Antibody Fv design against a DUF1330 domain-containing protein

The target, a DUF1330 domain-containing protein from Alphaproteobacteria: MAAYVIIMREESIQDQEALAEYMRRAMESPFNPKMKILAFYGASETTEGKAPDGVVIMEFPTMEDAKEWYDSPHYREARKFRHKAAPNRDIFVEGFVMPTA

The starting Fv, with heavy (HC) and light (LC) chains each numbered sequentially: VH: EVQLVESGGGLVQPGGSLRLSCAASEFTFGLPLMSWVRQAPGKGLEWVSVIYNNGNTAYADSVKGRFTISRDNSKNTLYLQMNSLRAEDTGVYYCAREFGMIPFYWGQGTLVTVSS VL: DIQMTQSPSSLSASVGDRVTITCQASQDISNKLNWYQQKPGKAPKLLIFDASLLYTGVPSRFSASGSGTDFTFTISSLQPEDIATYYCHQTRNPPRTFGQGTRLEIK

All complexes here are computer models, and all binding outcomes are predictions drawn from them, not measurements.

Problem 1. The starting Fv is the parent, the design to beat. How does it fare with HC Leu31→Pro in CDR-H1 and LC Arg92→His in CDR-L3?

Solution. It ranks worse, so the parent stays. HC Leu31 only grazes target Ala26 and Ser29, while LC Arg92 rests on target Ala43. The variant cannot be placed reliably. Proline may constrain the loop, or histidine may lack arginine's reach, but this round cannot separate the two.

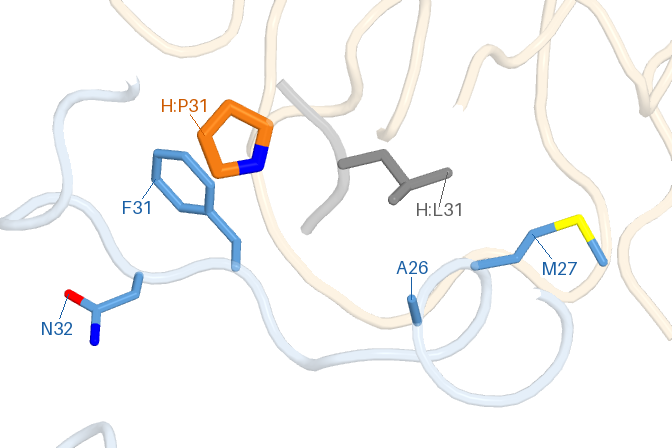
HC Leu31→Pro overlaid on the parent's pose near target Ala26, Met27 and Phe31, with the old side chain gray, the new one orange and target residues blue. The close-ups each come from a single predicted structure, whose polar contacts are dashed; the description keeps to bonds found in a majority of the models.

Problem 2. What follows from HC Phe29→Tyr in CDR-H1 with LC Leu54→Phe in CDR-L2?

Solution. Predicted binding is essentially unchanged, and neither swap is kept. HC Tyr29 meets target Pro30, where phenylalanine brushed target Ser29 and Phe31. LC Phe54 retains the backbone hydrogen bond to target Gln16 and adds packing there. Elsewhere, contacts with target Met23 and Met27 appear while others with Phe40 and Ala20 vanish, so gains and losses may cancel.

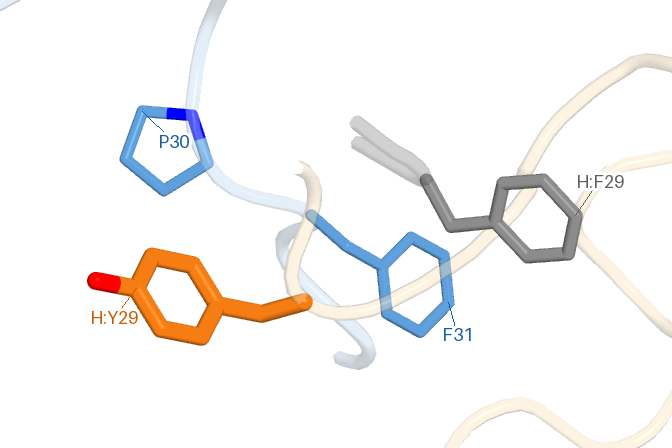
HC Phe29→Tyr near target Pro30 and Phe31, with the parent overlaid on the new pose.

Problem 3. What is the effect of HC Phe99→Pro in CDR-H3 plus LC Leu54→Ile?

Solution. Predicted binding is greatly reduced, with no dependable pose. In the parent, HC Phe99 lies against target Tyr22, Met23, Ala26, Phe40 and Tyr41, a largely hydrophobic patch. Proline is short and restricts the backbone, making it the likelier cause, since isoleucine at LC 54 could in principle still make the backbone bond to target Gln16.

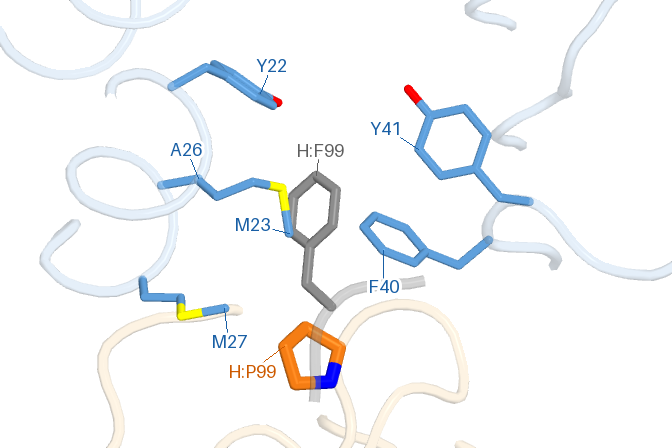
HC Phe99→Pro with target Tyr22, Met23, Phe40 and Tyr41.

Problem 4. How do HC Phe99→Leu and HC Phe104→Val, both in CDR-H3, perform with LC Arg92→Met?

Solution. The variant ranks far worse and has no trustworthy placement. Both phenylalanines touch target Met23, and HC Phe104 also covers target Met27. Shrinking them together may leave this helix face poorly covered. The target Ala43 contact of LC Arg92 is also at stake, so no single swap can be blamed.

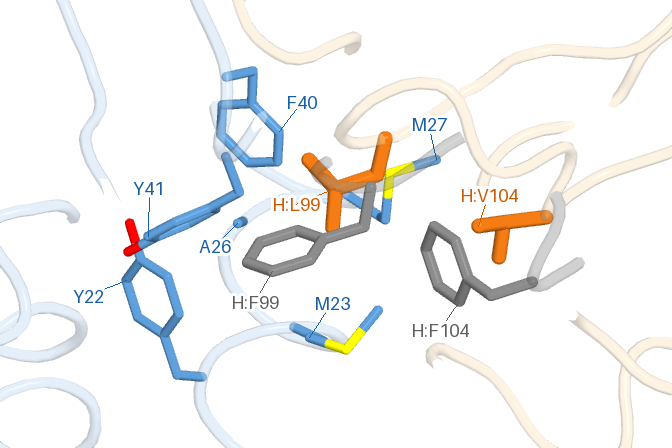
HC Phe99→Leu and HC Phe104→Val with target Met23, Met27 and Phe40.

Problem 5. What happens in CDR-L2 with LC Ser52→Arg and LC Leu53→Trp?

Solution. Predicted binding is reduced. LC Ser52 has no consistent partner, whereas LC Leu53 sits against target Ile13 and Gln16. Both replacements are much larger and may crowd this edge of the site, though the variant's pose is too uncertain to confirm it.

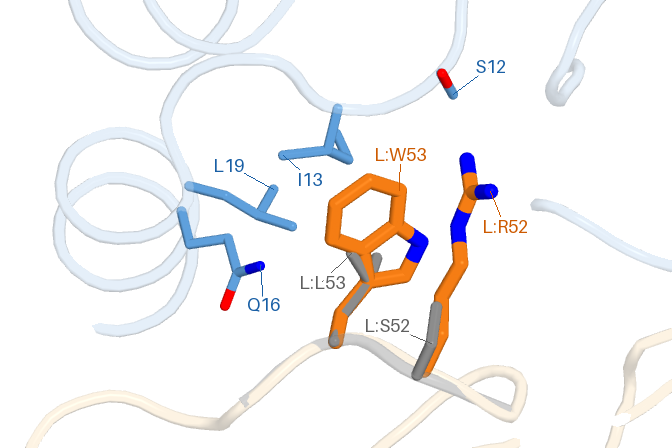
LC Leu53→Trp and LC Ser52→Arg on the parent's pose, near target Ile13, Gln16 and Leu19.

Problem 6. Where does HC Pro32→Leu in CDR-H1, joined by LC Leu53→Ile and LC Tyr55→Trp in CDR-L2, leave the design?

Solution. It ranks better and becomes the parent. HC Leu32 reaches target Ala26 and Met27, where proline only skimmed target Phe40. LC Trp55 keeps tyrosine's contact with target Met23 and extends to Ala20. LC Ile53 loses target Ile13 and just brushes Gln16, and the backbone bond from LC Leu54 disappears. Broader nonpolar coverage of the helix plausibly outweighs those losses, though the swaps share the credit.

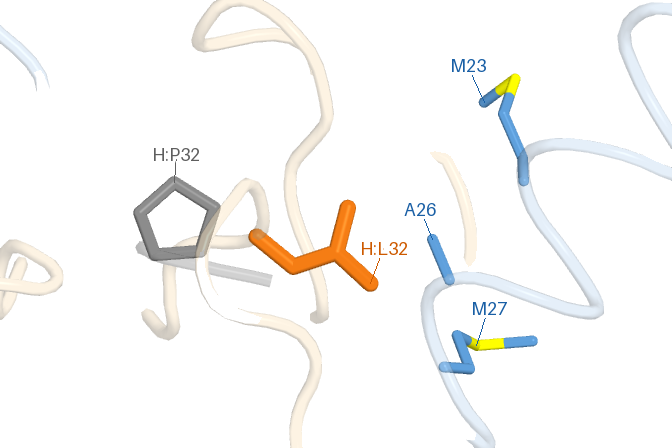
HC Pro32→Leu near target Met23, Ala26 and Met27, with the preceding parent overlaid on the new pose.

Problem 7. How does this parent respond to HC Phe29→Met and HC Leu31→Lys in CDR-H1?

Solution. Predicted binding is sharply reduced, and no convincing complex emerges. HC Phe29 lightly touches target Ser29 and Pro30, and HC Leu31 now leans on target Met35. Lysine brings a charge to that nonpolar contact, while losing the aromatic ring may unsettle the loop. Either could contribute.

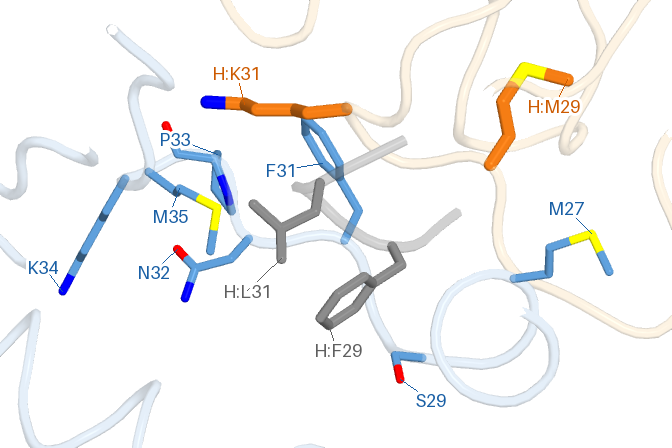
HC Leu31→Lys and HC Phe29→Met on the parent's pose, near target Ser29, Phe31 and Met35.

Problem 8. What comes of HC Leu31→Ile with the reversion HC Leu32→Pro?

Solution. The ranking is about level, and the parent stands. Neither new residue holds a steady contact, giving up the leucines' packing on target Met35, Ala26 and Met27. However, HC Phe99 and LC Trp55 pick up target Met27, and LC Phe49 gains target Met23. Since HC Leu32 appears dispensable here, the LC swaps may account for much of round 6's gain.

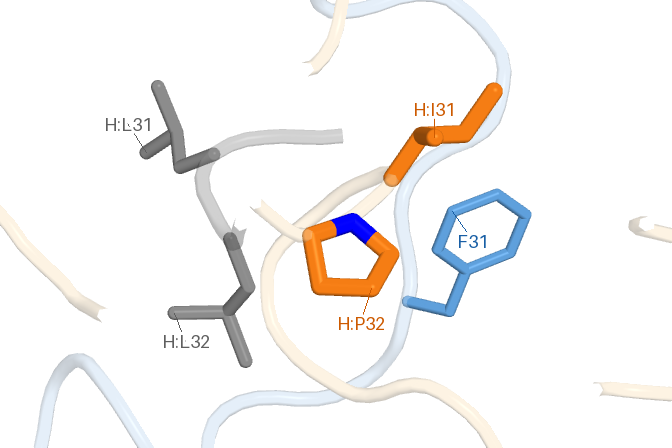
HC Leu31→Ile and HC Leu32→Pro near target Phe31, with the parent overlaid on the new pose.

Problem 9. How does CDR-H3 fare with HC Phe99→Asp and HC Phe104→Met?

Solution. This pair ranks much worse, leaving the pose unresolved. Aspartate would put a charge where HC Phe99 meets target Tyr22, Met23, Phe40 and Tyr41, probably at a high cost in shed water. Methionine stays nonpolar but lacks the flat face that HC Phe104 offers target Met23 and Met27.

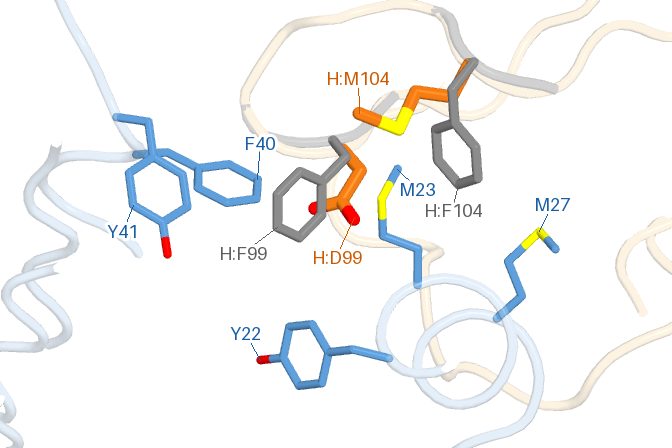
HC Phe99→Asp and HC Phe104→Met on the parent's pose, near target Met23, Met27 and Phe40.

Problem 10. What results from HC Phe99→Leu with LC Thr91→Val in CDR-L3?

Solution. Predicted binding is improved, and both swaps enter the parent. The pose shifts: HC Leu99 keeps target Met23 and Phe40 but trades Tyr22 and Tyr41 for Ala26 and Met27. LC Phe49 gains target Ala20 and Met23, and LC Trp55 gains target Arg24, while HC Val2 and HC Leu32 lose some helix contact.

Leucine may let the Fv settle differently against the helix. LC 91 makes no steady target contact before or after, though it could act indirectly. Round 4 also contained HC Leu99, so its loss probably reflects the other swaps or the earlier parent.

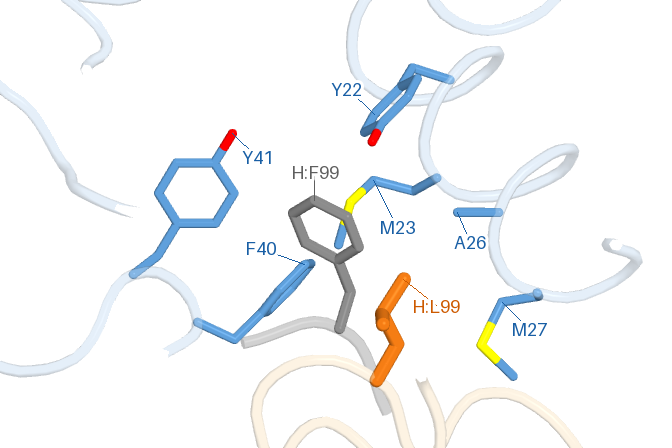
HC Phe99→Leu with target Met23, Ala26, Met27 and Phe40.

Problem 11. What do HC Phe104→Ile and the framework swap LC Phe49→Tyr do?

Solution. They leave predicted binding greatly reduced. HC Ile104 keeps target Met27 but loses Met23. LC Tyr49 holds only target Met23, whereas phenylalanine also reached Leu19 and Ala20. LC Trp55 loses target Ala20 and Arg24 too. A smaller side chain and an added hydroxyl seem, between them, to loosen the fit along the helix.

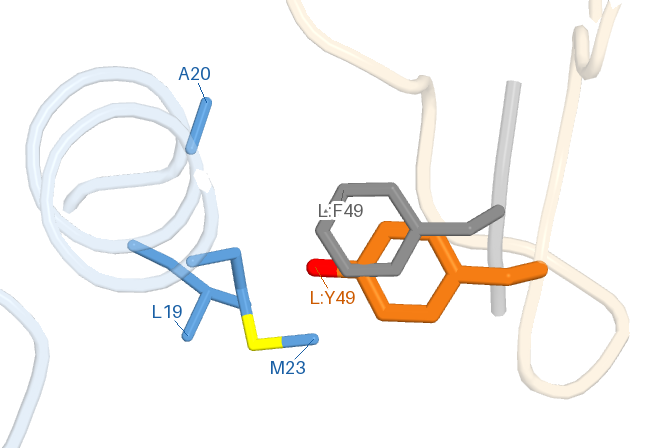
LC Phe49→Tyr with target Leu19, Ala20 and Met23.

Problem 12. How does HC Leu32→Tyr with LC Leu54→Val compare with the parent?

Solution. It ranks worse. HC Tyr32 preserves the packing on target Met27 and adds hydrogen bonds to the target backbone at Ala26, Met27 and Ser29, while HC Thr28 gains target Phe31. LC 54 only grazes target Ala20 either way. These contacts do not explain the decline, a reminder that extra hydrogen bonds need not improve a prediction.

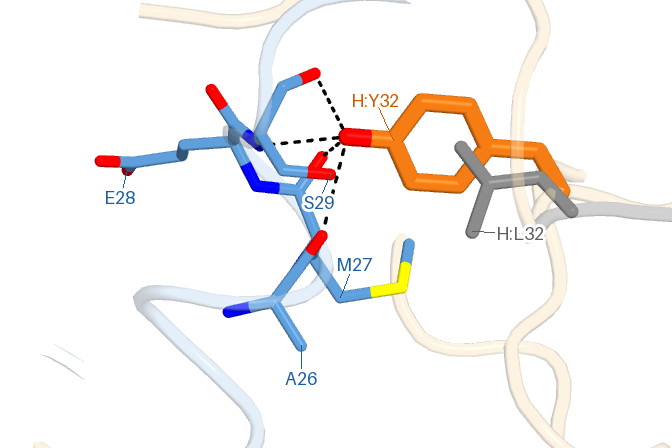
HC Leu32→Tyr with target Ala26, Met27 and Ser29.

Problem 13. What about HC Leu32→Phe together with HC Glu98→Asp and HC Leu99→Ser in CDR-H3?

Solution. Predicted binding is strongly reduced, and the Fv finds no reliable position. In the parent, HC Leu32 contacts target Met27, which HC Glu98 merely brushes. Small, polar serine is the leading suspect, as it could hardly replace HC Leu99 against target Met23, Ala26, Met27 and Phe40, but it is not tested alone.

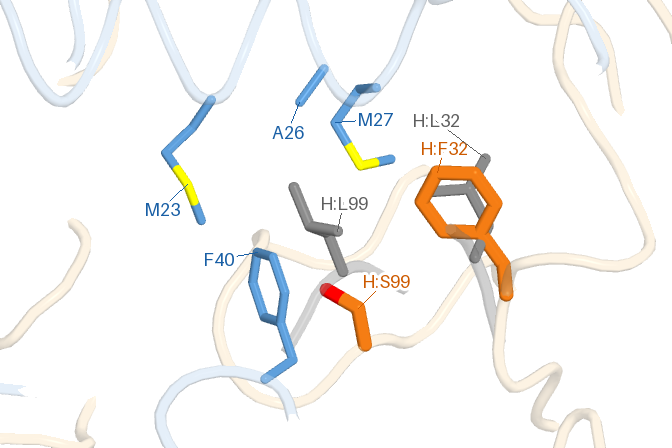
HC Leu99→Ser and HC Leu32→Phe on the parent's pose, near target Met23, Ala26, Met27 and Phe40.

Problem 14. What is the outcome of HC Phe104→Arg with LC Thr56→Ser in CDR-L2?

Solution. The design ranks far worse. HC Arg104 still reaches target Met27 but loses Met23, and its charge probably suits these methionines poorly. Without threonine's methyl group, LC Ser56 only skims target Ala20 and Arg24, where threonine was packed. LC Trp55 also slips off target Ala20, so both chains lose helix contact.

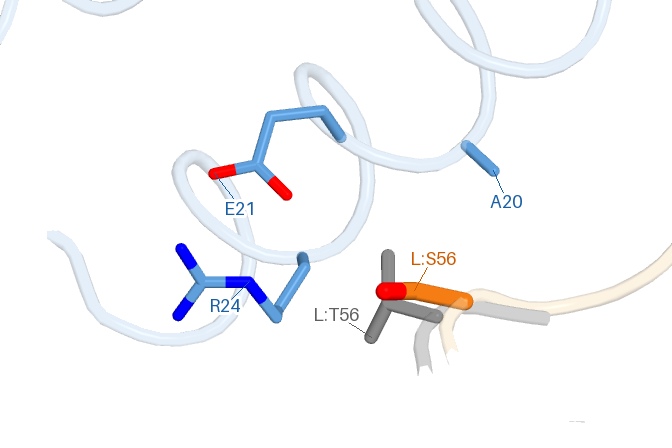
LC Thr56→Ser with target Ala20, Glu21 and Arg24.

Problem 15. How do HC Phe27→Tyr in CDR-H1, HC Tyr105→Leu in CDR-H3 and LC Phe49→Tyr fare together?

Solution. Predicted binding is much reduced, with no credible pose. The parent sets HC Phe27 against target Phe31, HC Tyr105 against target Met27, and LC Phe49 against target Leu19, Ala20 and Met23. Adding hydroxyls and removing a ring may disturb these nonpolar contacts. LC Tyr49 also features in round 11's loss, which casts suspicion on it without isolating it.

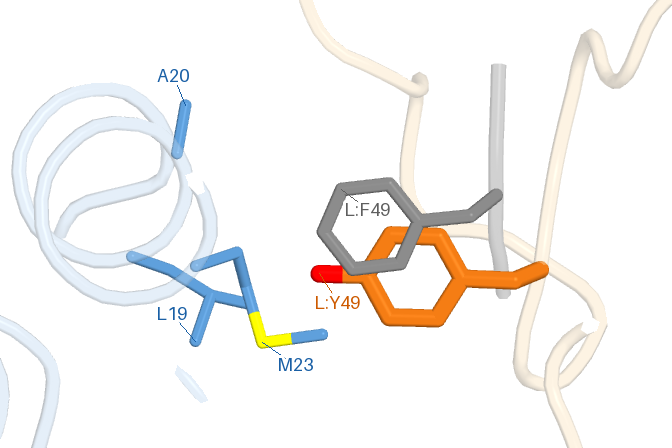
LC Phe49→Tyr beside target Leu19, Ala20 and Met23.

Problem 16. What does CDR-H1 make of HC Leu31→Pro with HC Leu32→Val?

Solution. The pair ranks better and is carried forward. HC Val32 retains the contact with target Met27, while HC Pro31 only grazes target Ile37, giving up leucine's packing on Ile37 and Met35. The contacts offer no explanation, though a stiffer loop might help. HC Pro31 also appears in round 1's loss, but there it adjoins HC Pro32 and accompanies LC His92, so context seems to matter.

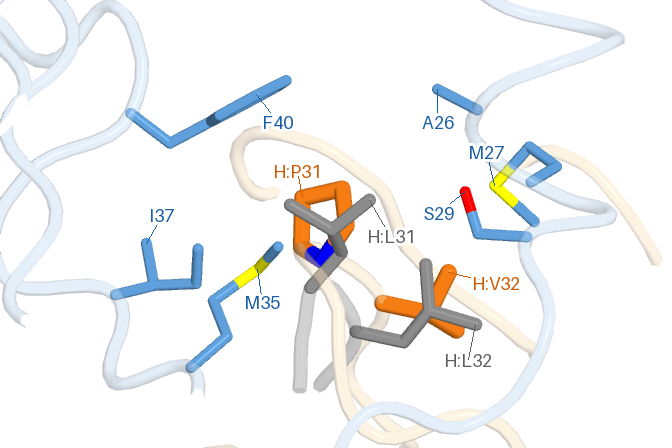
HC Leu31→Pro and HC Leu32→Val with target Met27, Met35 and Ile37.

This is the best design overall, ranking far better than the start, with a moderately confident predicted interface. It carries HC Pro31, Val32 and Leu99, and LC Ile53, Trp55 and Val91.

Final sequence: VH: EVQLVESGGGLVQPGGSLRLSCAASEFTFGPVLMSWVRQAPGKGLEWVSVIYNNGNTAYADSVKGRFTISRDNSKNTLYLQMNSLRAEDTGVYYCARELGMIPFYWGQGTLVTVSS VL: DIQMTQSPSSLSASVGDRVTITCQASQDISNKLNWYQQKPGKAPKLLIFDASILWTGVPSRFSASGSGTDFTFTISSLQPEDIATYYCHQVRNPPRTFGQGTRLEIK

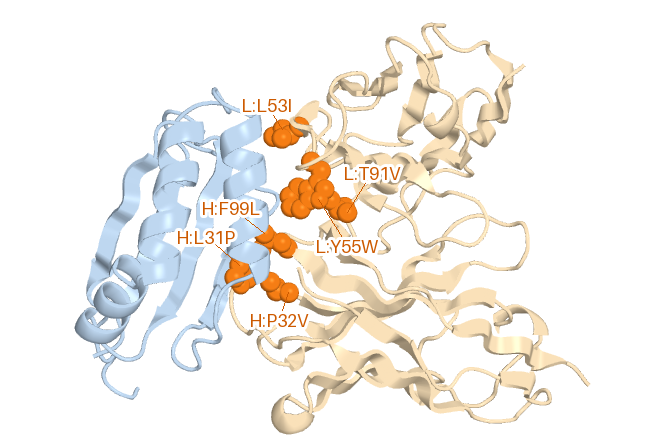
The whole final complex, with the target pale blue, the binder pale orange and side chains that differ from the start as orange spheres.

The predictions favor nonpolar coverage of the target helix, centered on Met23 and Met27. HC 99 suits a sizeable hydrophobic side chain, with leucine bridging those methionines and target Phe40. Aromatic HC Phe104 is favored, since every variant replacing it ranks far worse, though always alongside other swaps. HC Val32, Arg97 and Tyr105 surround target Met27, with the arginine hydrogen-bonding to its backbone.

On the light chain, the models favor Phe49, Trp55 and Thr56 over target Leu19, Ala20, Met23 and Arg24, and a compact aliphatic LC 53 near target Gln16. LC Lys32 bonds to the target Tyr41 backbone, and LC Arg92 rests on target Ala43.

With the caution that no swap is tested alone, the predictions argue against proline, serine or aspartate at HC 99, tyrosine at LC 49, large rings at HC 32, and added bulk at LC 52 and 53.